# Point mutations in a minibinder against an actinomycete ester cyclase

The starting design was a helical minibinder of 69 residues, modelled with its first and fourth helices against an ester cyclase from Actinomycetes. All structures and outcomes described here were computed, and none was measured.

Target sequence: MDTKTVVRQFWAGYESGDLDATWARWVSPALRIHPSSGYEFTRETWLAAEKQLLEAFDDVSVTILDQVAEADRVATRWAVTATQKAPFFGVPSAGRTATLTGTTVDRIAGDQIVEHWAEVGVPQFLQQLTA

Starting binder sequence: SDDDADDAELAAYILFALHFAGDALREFLEDNGYEVSDDNNTPEEIKEIFEELGDDAILEFAQFLADYQ

The two are predicted to dock like this:
């Protein structure tokens, strides 16, 4: 399967809301993930965190803005729009719709994500939820 | 229970911050008198620091992060 398509299918799982199925299909058991702090997560802790965080939002819509691929790596520029329905980081819900943007790099093997890097515009997202 | 749900929420916030905003998290904790390093602090230890700082600490961090460059 084309490397760009693997990553698009992964992101489509966020709109479906079935992250267990998404991780099982598109995320390798051997995943290496590279957070901005240098602290190493596992596939399972990443999944659990994403599930918990998504519970604060409705109407999740993912847009793939751009993708560039070379060899086994794909860079994806994306936007996620969602509507807050519960507290997030202690910020009470005002029912606002906000957009989180980011760029991920993913290394693909066996039609699965085996390595993941992300840069995400969290400050701008939080500003929208608190505006 | 609300206590278990609050604990899971805080754990998820810490992992999210470590993943996407680690520099801001480190700076926030250092501003509050805690030294945080890659080798010395697990997500659980950082969660315990937020619990020590008080119920409003996660919102204070969110406000700090919203202004973070």
């Amino acid at each position: 399967m084309d490397t760009k398509t693997v990553v698009r299918q992964f992101w489509a799982g966020y709109e479906s809301g079935d992250l267990d199925a998404t991780w099982a299909r598109w995320v390798s058991p051997a995943l290496r993930i590279h957070p901005s702090s240098g602290y190493e997560f596992t596939r399972e802790t990443w999944l659990a965190a994403e599930k918990q965080l998504l519970e604060a939002f409705d109407d999740v819509s993912v847009t793939i803005l751009d993708q560039v691929a070379e060899a086994d790596r794909v860079a994806t520029r994306w936007a996620v729009t969602a509507t807050q329905k519960a507290p997030f980081f202690g910020v009470p819900s005002a029912g606002r719709t906000a957009t989180l943007t980011g760029t991920t790099v993913d290394r693909i093997a066996g039609d699965q994500i085996v390595e993941h890097w992300a840069e995400v515009g969290v400050p701008q997202f939080l500003q929208q939820l608190t505006a | 229970s609300d206590d278990d749900a609050d604990d899971a929420e805080l754990a998820a916030y810490i992992l999210f911050a470590l993943h996407f905003a680690g520099d801001a998290l480190r700076e926030f904790l250092e501003d509050n008198g805690y030294e945080v390093s890659d080798d010395n602090n697990t997500p659980e230890e950082i969660k315990e620091i937020f619990e020590e700082l008080g119920d409003d600490a996660i919102l204070e961090f969110a406000q700090f992060l919203a202004d973070y460059q």

On the binder's first helix, Tyr13 and Phe16 lay against the target's Leu53 and Phe89, Leu15 and Leu18 met its Phe41, and Phe20 reached Ala118, Val120 and Val122. The binder's backbone from Leu18 to Gly22 hydrogen-bonded to the target loop bearing Ser36 and Ser37. The fourth helix covered the target's Phe89 to Val91 and extended to Leu126 and Gln127. Each mutant was compared with its parent sequence, the best design up to that point.

## Lysine in place of Ala8

The mutant with lysine in place of Ala8 showed a large drop in predicted affinity. This first-helix alanine had only grazed the target's Gln52, yet with lysine no reliable complex could be modelled. A long, charged side chain may be hard to accommodate at this edge of the interface. The mutation was discarded.

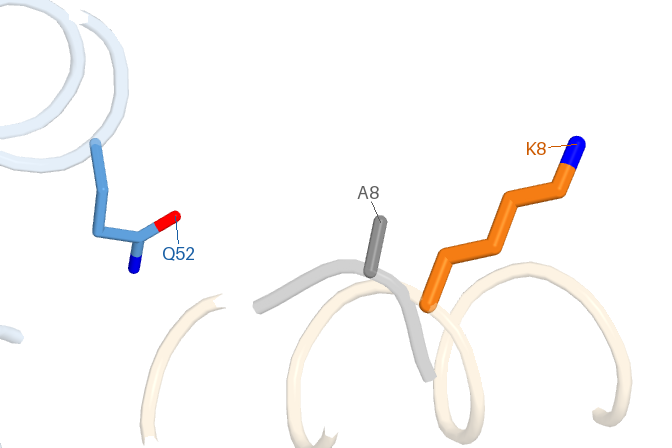
Lysine in place of Ala8 near the target's Gln52, with the old side chain in gray, the new in orange and target residues in blue. Throughout, dashed lines are the polar contacts of just the one model drawn; the text goes by what most predictions agree on, which may be fewer bonds.

## Glutamate in place of Ala5

Glutamate in place of Ala5 worsened predicted affinity and was not kept. Neither residue made steady contact with the target. Further along the binder's first helix, Tyr13 lost the target's Leu53 and Leu15 lost Ala49, although Phe16 gained Phe88. Adding charge to an already acidic stretch may have unsettled the helix.

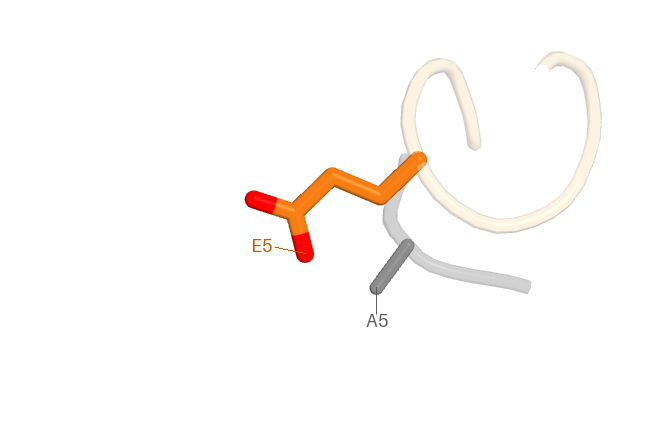
Glutamate in place of Ala5, with no target residue close enough to be drawn.

## Isoleucine in place of Thr42

Tighter binding was computed for isoleucine in place of Thr42. The position lay in the loop before the binder's third helix, beside Pro43, which rested on the target's Tyr39. Neither threonine nor isoleucine touched the target consistently, so the contacts left the gain unexplained. This mutant became the parent sequence.

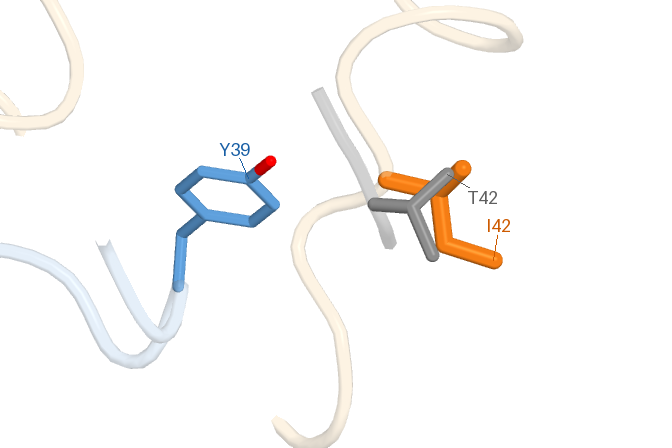
Isoleucine in place of Thr42, with the target's Tyr39.

## Arginine in place of Glu9

Once arginine was put in place of Glu9, the predicted interaction was strengthened. The glutamate, on the first helix, had packed against the target's Gln52, whereas arginine only brushed Gln52 and Pro87. The binder's Leu15 gained contact with Thr45, and the Leu18 backbone lost a hydrogen bond to Ser36. No salt bridge appeared, but since both proteins are acidic overall, the charge reversal may have eased repulsion. Arginine was carried forward alongside Ile42.

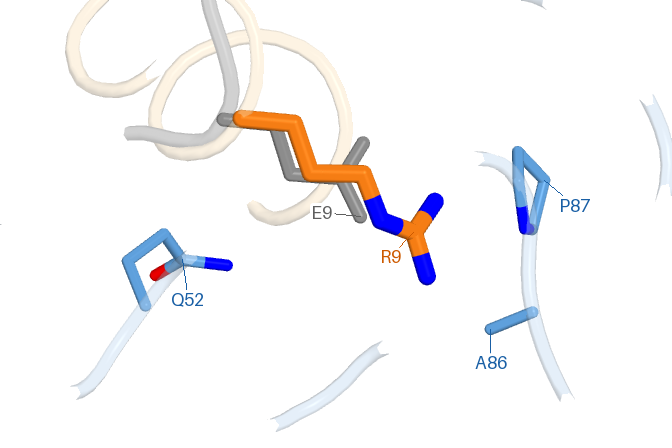
Arginine in place of Glu9, with the target's Gln52, Ala86 and Pro87.

## Isoleucine in place of Leu18

With isoleucine in place of Leu18, predicted binding came out much weaker than for the parent sequence. Near the end of the first helix, leucine had packed against the target's Ser37, Tyr39 and Phe41 while its backbone hydrogen-bonded to Ser37. Isoleucine kept only Tyr39 and bonded to Ser36 instead. The binder's His19 and Ala21 each lost a backbone hydrogen bond to Ser36, and His19 also lost Trp46. Branching next to the backbone probably disturbed the fit against this loop, and leucine was retained.

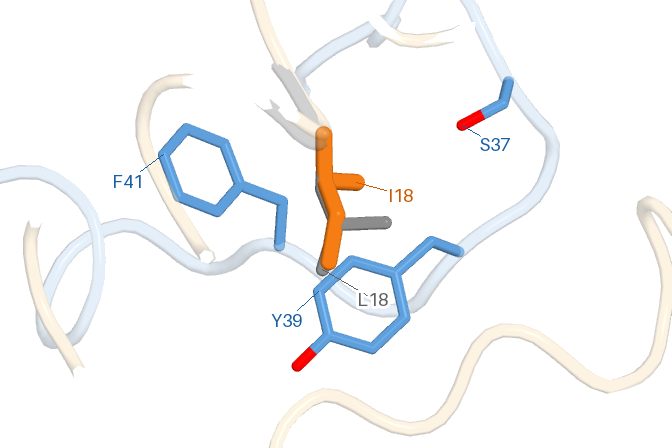
Isoleucine in place of Leu18, with the target's Ser37, Tyr39 and Phe41.

## Phenylalanine in place of Tyr13

Phenylalanine in place of Tyr13 brought a steep fall in predicted affinity. The tyrosine had lain against the target's Leu53, Phe88 and Phe89 and hydrogen-bonded to the backbone of Pro87 and Phe89. Phenylalanine, lacking the hydroxyl, kept only the packing on Phe89. New contacts from the binder's Phe16, Ile42 and Leu65 did not compensate, and Leu15 lost the target's Tyr39. The hydroxyl appeared to anchor the ring against the target loop, and tyrosine stayed.

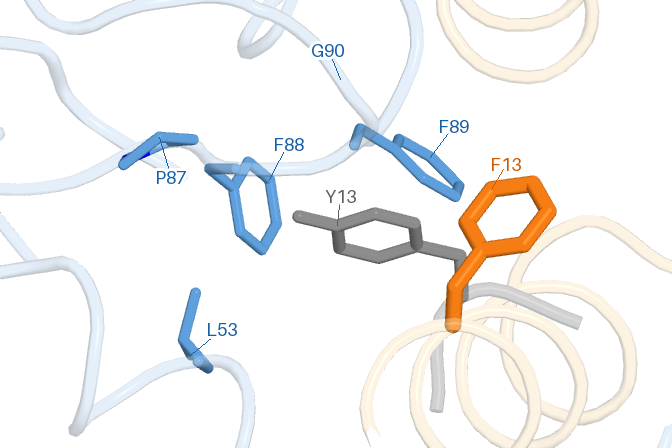
Phenylalanine in place of Tyr13, with the target's Leu53 and Pro87 to Gly90.

## Leucine in place of Phe20

Leucine in place of Phe20 improved predicted affinity. In the parent sequence, the ring at the end of the first helix had rested on the target's Ala118 and Val120; leucine met Val120 and Val122 instead. The gain came even though the binder's His19 and Ala21 each gave up a backbone hydrogen bond to Ser36. A smaller aliphatic side chain may suit this valine-lined surface better than a rigid ring. Leu20 joined Arg9 and Ile42 in the parent sequence.

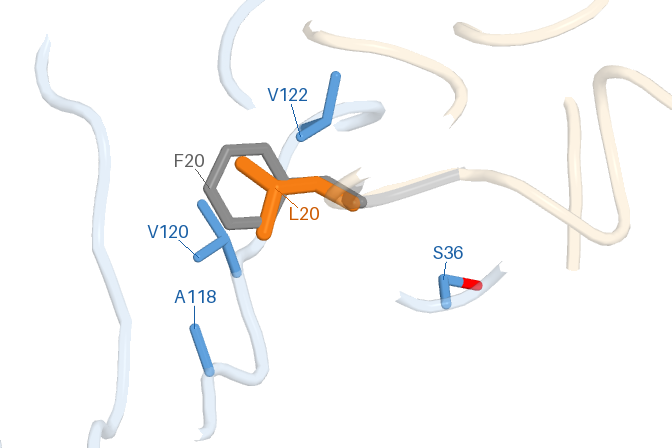
Leucine in place of Phe20, with the target's Ser36, Ala118, Val120 and Val122.

## Valine in place of Phe16

Far weaker binding was computed for valine in place of Phe16, and the mutant was set aside. This first-helix phenylalanine had bridged the target's Leu53, Phe89 and Val122, which come from separate parts of the chain. The mutant had no dependable placement on the target, presumably because valine was too short to fill that hydrophobic space.

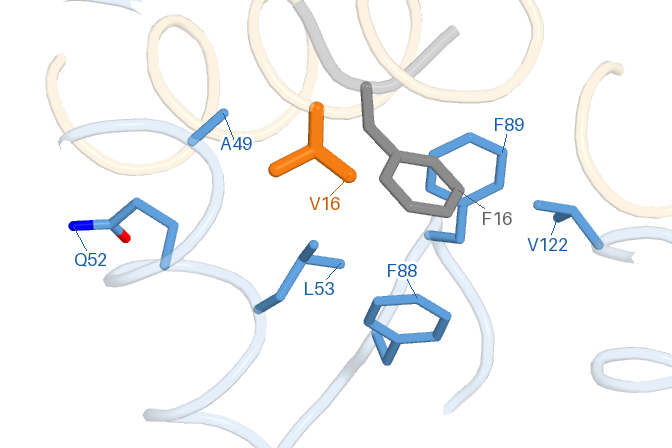
Valine in place of Phe16, with target residues including Leu53, Phe89 and Val122.

## Alanine in place of Tyr68

With alanine put in place of Tyr68, the predicted interaction was essentially preserved. Both residues, on the binder's C-terminal tail, only skimmed the target's Pro123, although the binder's Leu65 lost Val122 in the mutant. The ring evidently added little, and without a gain the parent sequence stood.

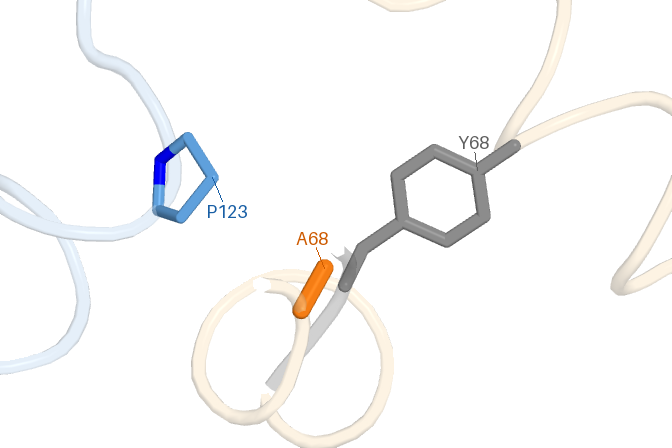
Alanine in place of Tyr68, with the target's Pro123.

## Isoleucine in place of Leu15

With isoleucine in place of Leu15, binding came out far below that of the parent sequence in the prediction. Leucine had reached from the first helix to the target's Tyr39, Phe41 and Ala49. Isoleucine held no steady contact, and the binder's His19 lost Trp46. As at position 18, shape seemed to matter beyond hydrophobicity, since the isomer could not substitute. It was not adopted.

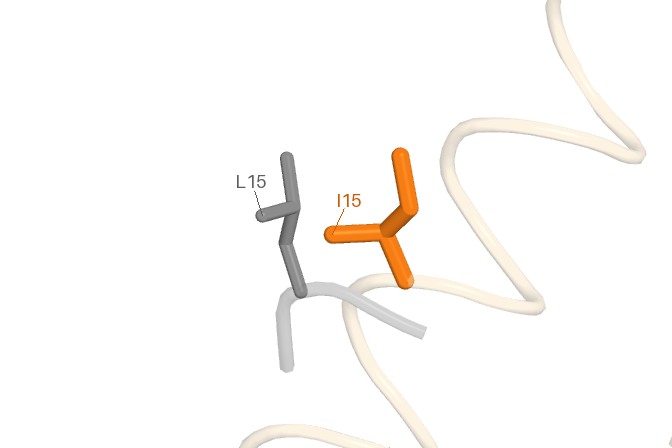
Isoleucine in place of Leu15, with the old binder laid onto the new pose and no target residue close enough to be drawn.

## Phenylalanine in place of Leu65

The mutant carrying phenylalanine in place of Leu65 registered a sharp decline in predicted affinity. From the fourth helix, leucine had packed against the target's Val122 and Leu126, whereas the mutant could not be docked with confidence. The ring was probably too bulky for the space between the helices, and leucine remained.

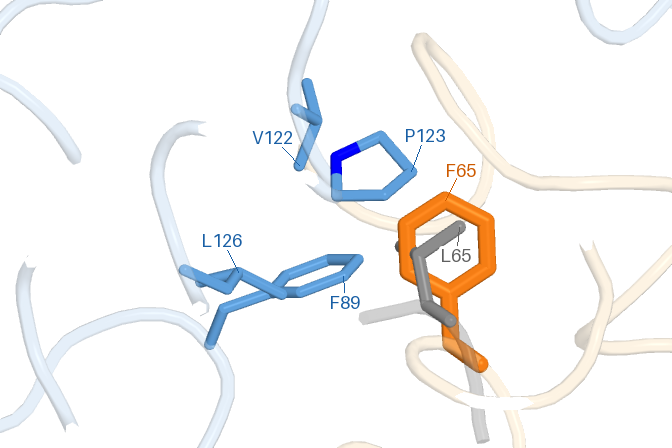
Phenylalanine in place of Leu65, with the target's Phe89, Val122, Pro123 and Leu126.

## Glutamate in place of Ala21

Glutamate in place of Ala21 greatly worsened predicted affinity and was dropped. The alanine, in the turn after the first helix, had made only glancing contact with the target's Ser36. With glutamate the binding mode became uncertain. Crowding of the serine loop, or repulsion from the target's nearby Glu119, could have been responsible.

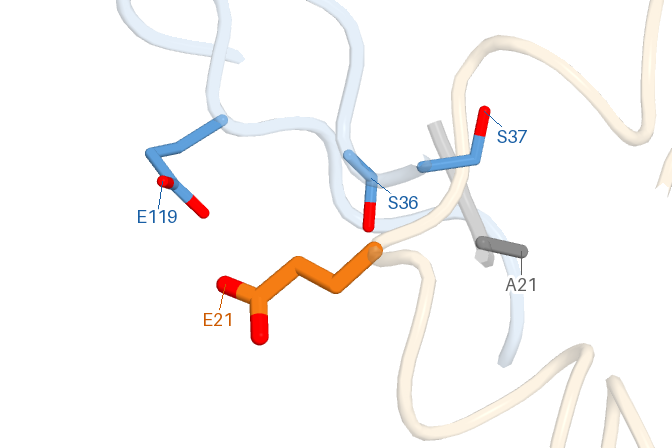
Glutamate in place of Ala21, laid onto the earlier design's pose, with the target's Ser36, Ser37 and Glu119.

## Valine in place of Leu20

Virtually unaltered binding was computed for valine in place of Leu20. Valine kept the target's Val120 but lost Val122, while the binder's His19 and Ala21 regained their backbone hydrogen bonds to Ser36. These changes may have offset one another, consistent with a site that accepts either aliphatic residue. The parent sequence kept leucine.

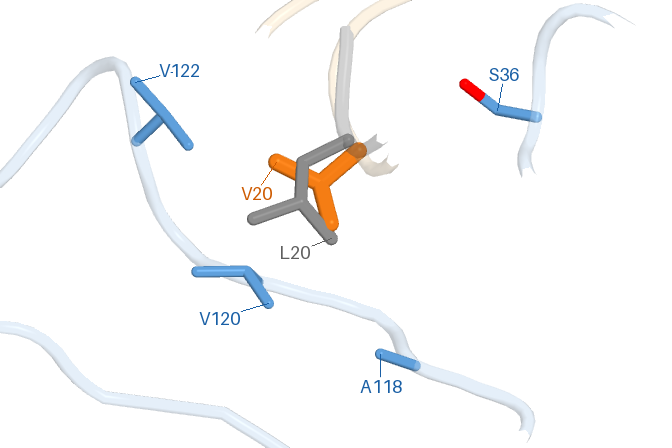
Valine in place of Leu20, with the target's Ser36, Ala118, Val120 and Val122.

## Glycine in place of Ala62

After glycine was put in place of Ala62, the modelled interaction stayed about as strong as before. This fourth-helix alanine had lightly touched the target's Phe89, Val91 and Leu126. Glycine lost Val91, while the binder's Ala66 gained packing on Leu126. The methyl group seemed dispensable, but the mutation offered no advantage and was not kept.

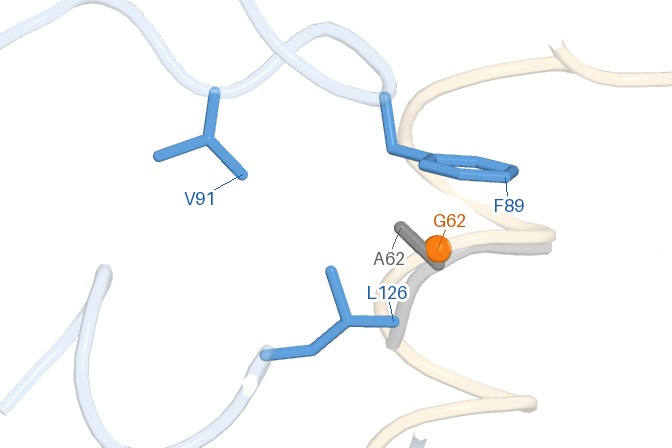
Glycine in place of Ala62, with the target's Phe89, Val91 and Leu126.

## Serine in place of Ala66

With serine in place of Ala66, predicted binding came out much weaker than for the parent sequence. At the end of the fourth helix, the alanine's backbone had hydrogen-bonded to the target's Gln127. The mutant gave no trustworthy pose and was discarded. Serine can make the same backbone bond, so that contact did not explain the loss; a weakened helix end or a hydroxyl beside the target's Leu126 might have contributed.

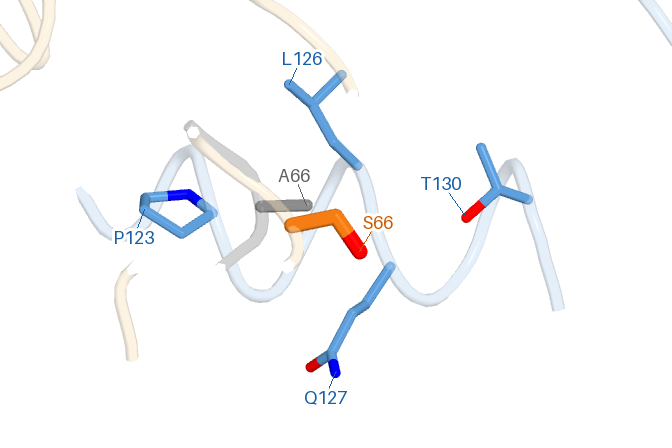
Serine in place of Ala66, with the target's Pro123, Leu126, Gln127 and Thr130.

## Methionine in place of Ala12

Methionine in place of Ala12 led to a large loss of predicted affinity. The alanine had sat directly against the target's Gln52 and Leu53, and the mutant found no well-defined position on the target. The longer side chain probably held the first helix away from that surface, and alanine was retained.

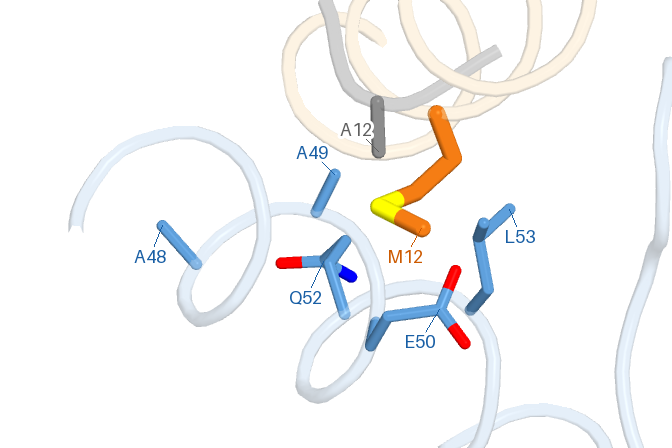
Methionine in place of Ala12, laid onto the earlier design's pose, with target residues including Ala49, Gln52 and Leu53.

## The final design and the target's preferences

The best design carried arginine in place of Glu9, leucine in place of Phe20 and isoleucine in place of Thr42. It was predicted to bind far better than the starting design, through a confidently modelled interface.

Final binder sequence: SDDDADDARLAAYILFALHLAGDALREFLEDNGYEVSDDNNIPEEIKEIFEELGDDAILEFAQFLADYQ

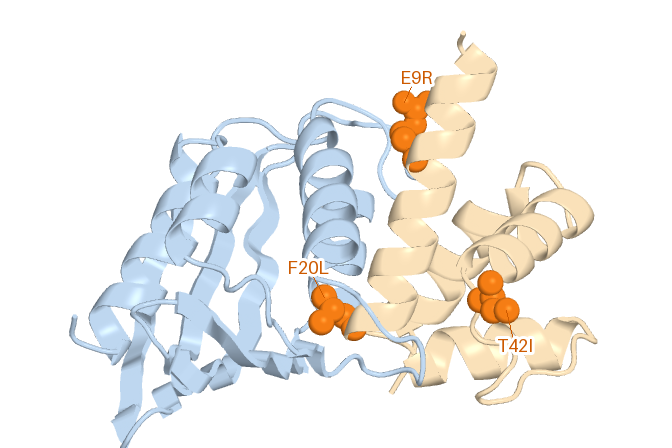
The final complex, with the target in pale blue, the binder in pale orange and the side chains that differ from the start as orange spheres.

The predictions favored an interface carried largely by the binder's first helix. They called for tyrosine at 13, with its hydroxyl reaching the backbone of the target's Pro87 and Phe89, and a large hydrophobic residue such as phenylalanine at 16. Leucine was preferred to isoleucine at 15 and 18, against the target's Tyr39 and Phe41, and a medium or small aliphatic residue suited position 20, against Val120. On the fourth helix, leucine at 65 fitted the target's Val122 and Leu126 better than a ring. The binder's His19, Gly22, Ile58, Leu59 and Phe61 also contacted the target but were never varied.

At the margins, the predictions favored arginine over glutamate at binder position 9 and isoleucine over threonine at 42, and tolerated smaller residues at 62 and 68. They argued against glutamate at 5 and against enlarging the alanines at 8, 12, 21 and 66, where every replacement tried was strongly disfavored, even when the alanine itself made little contact.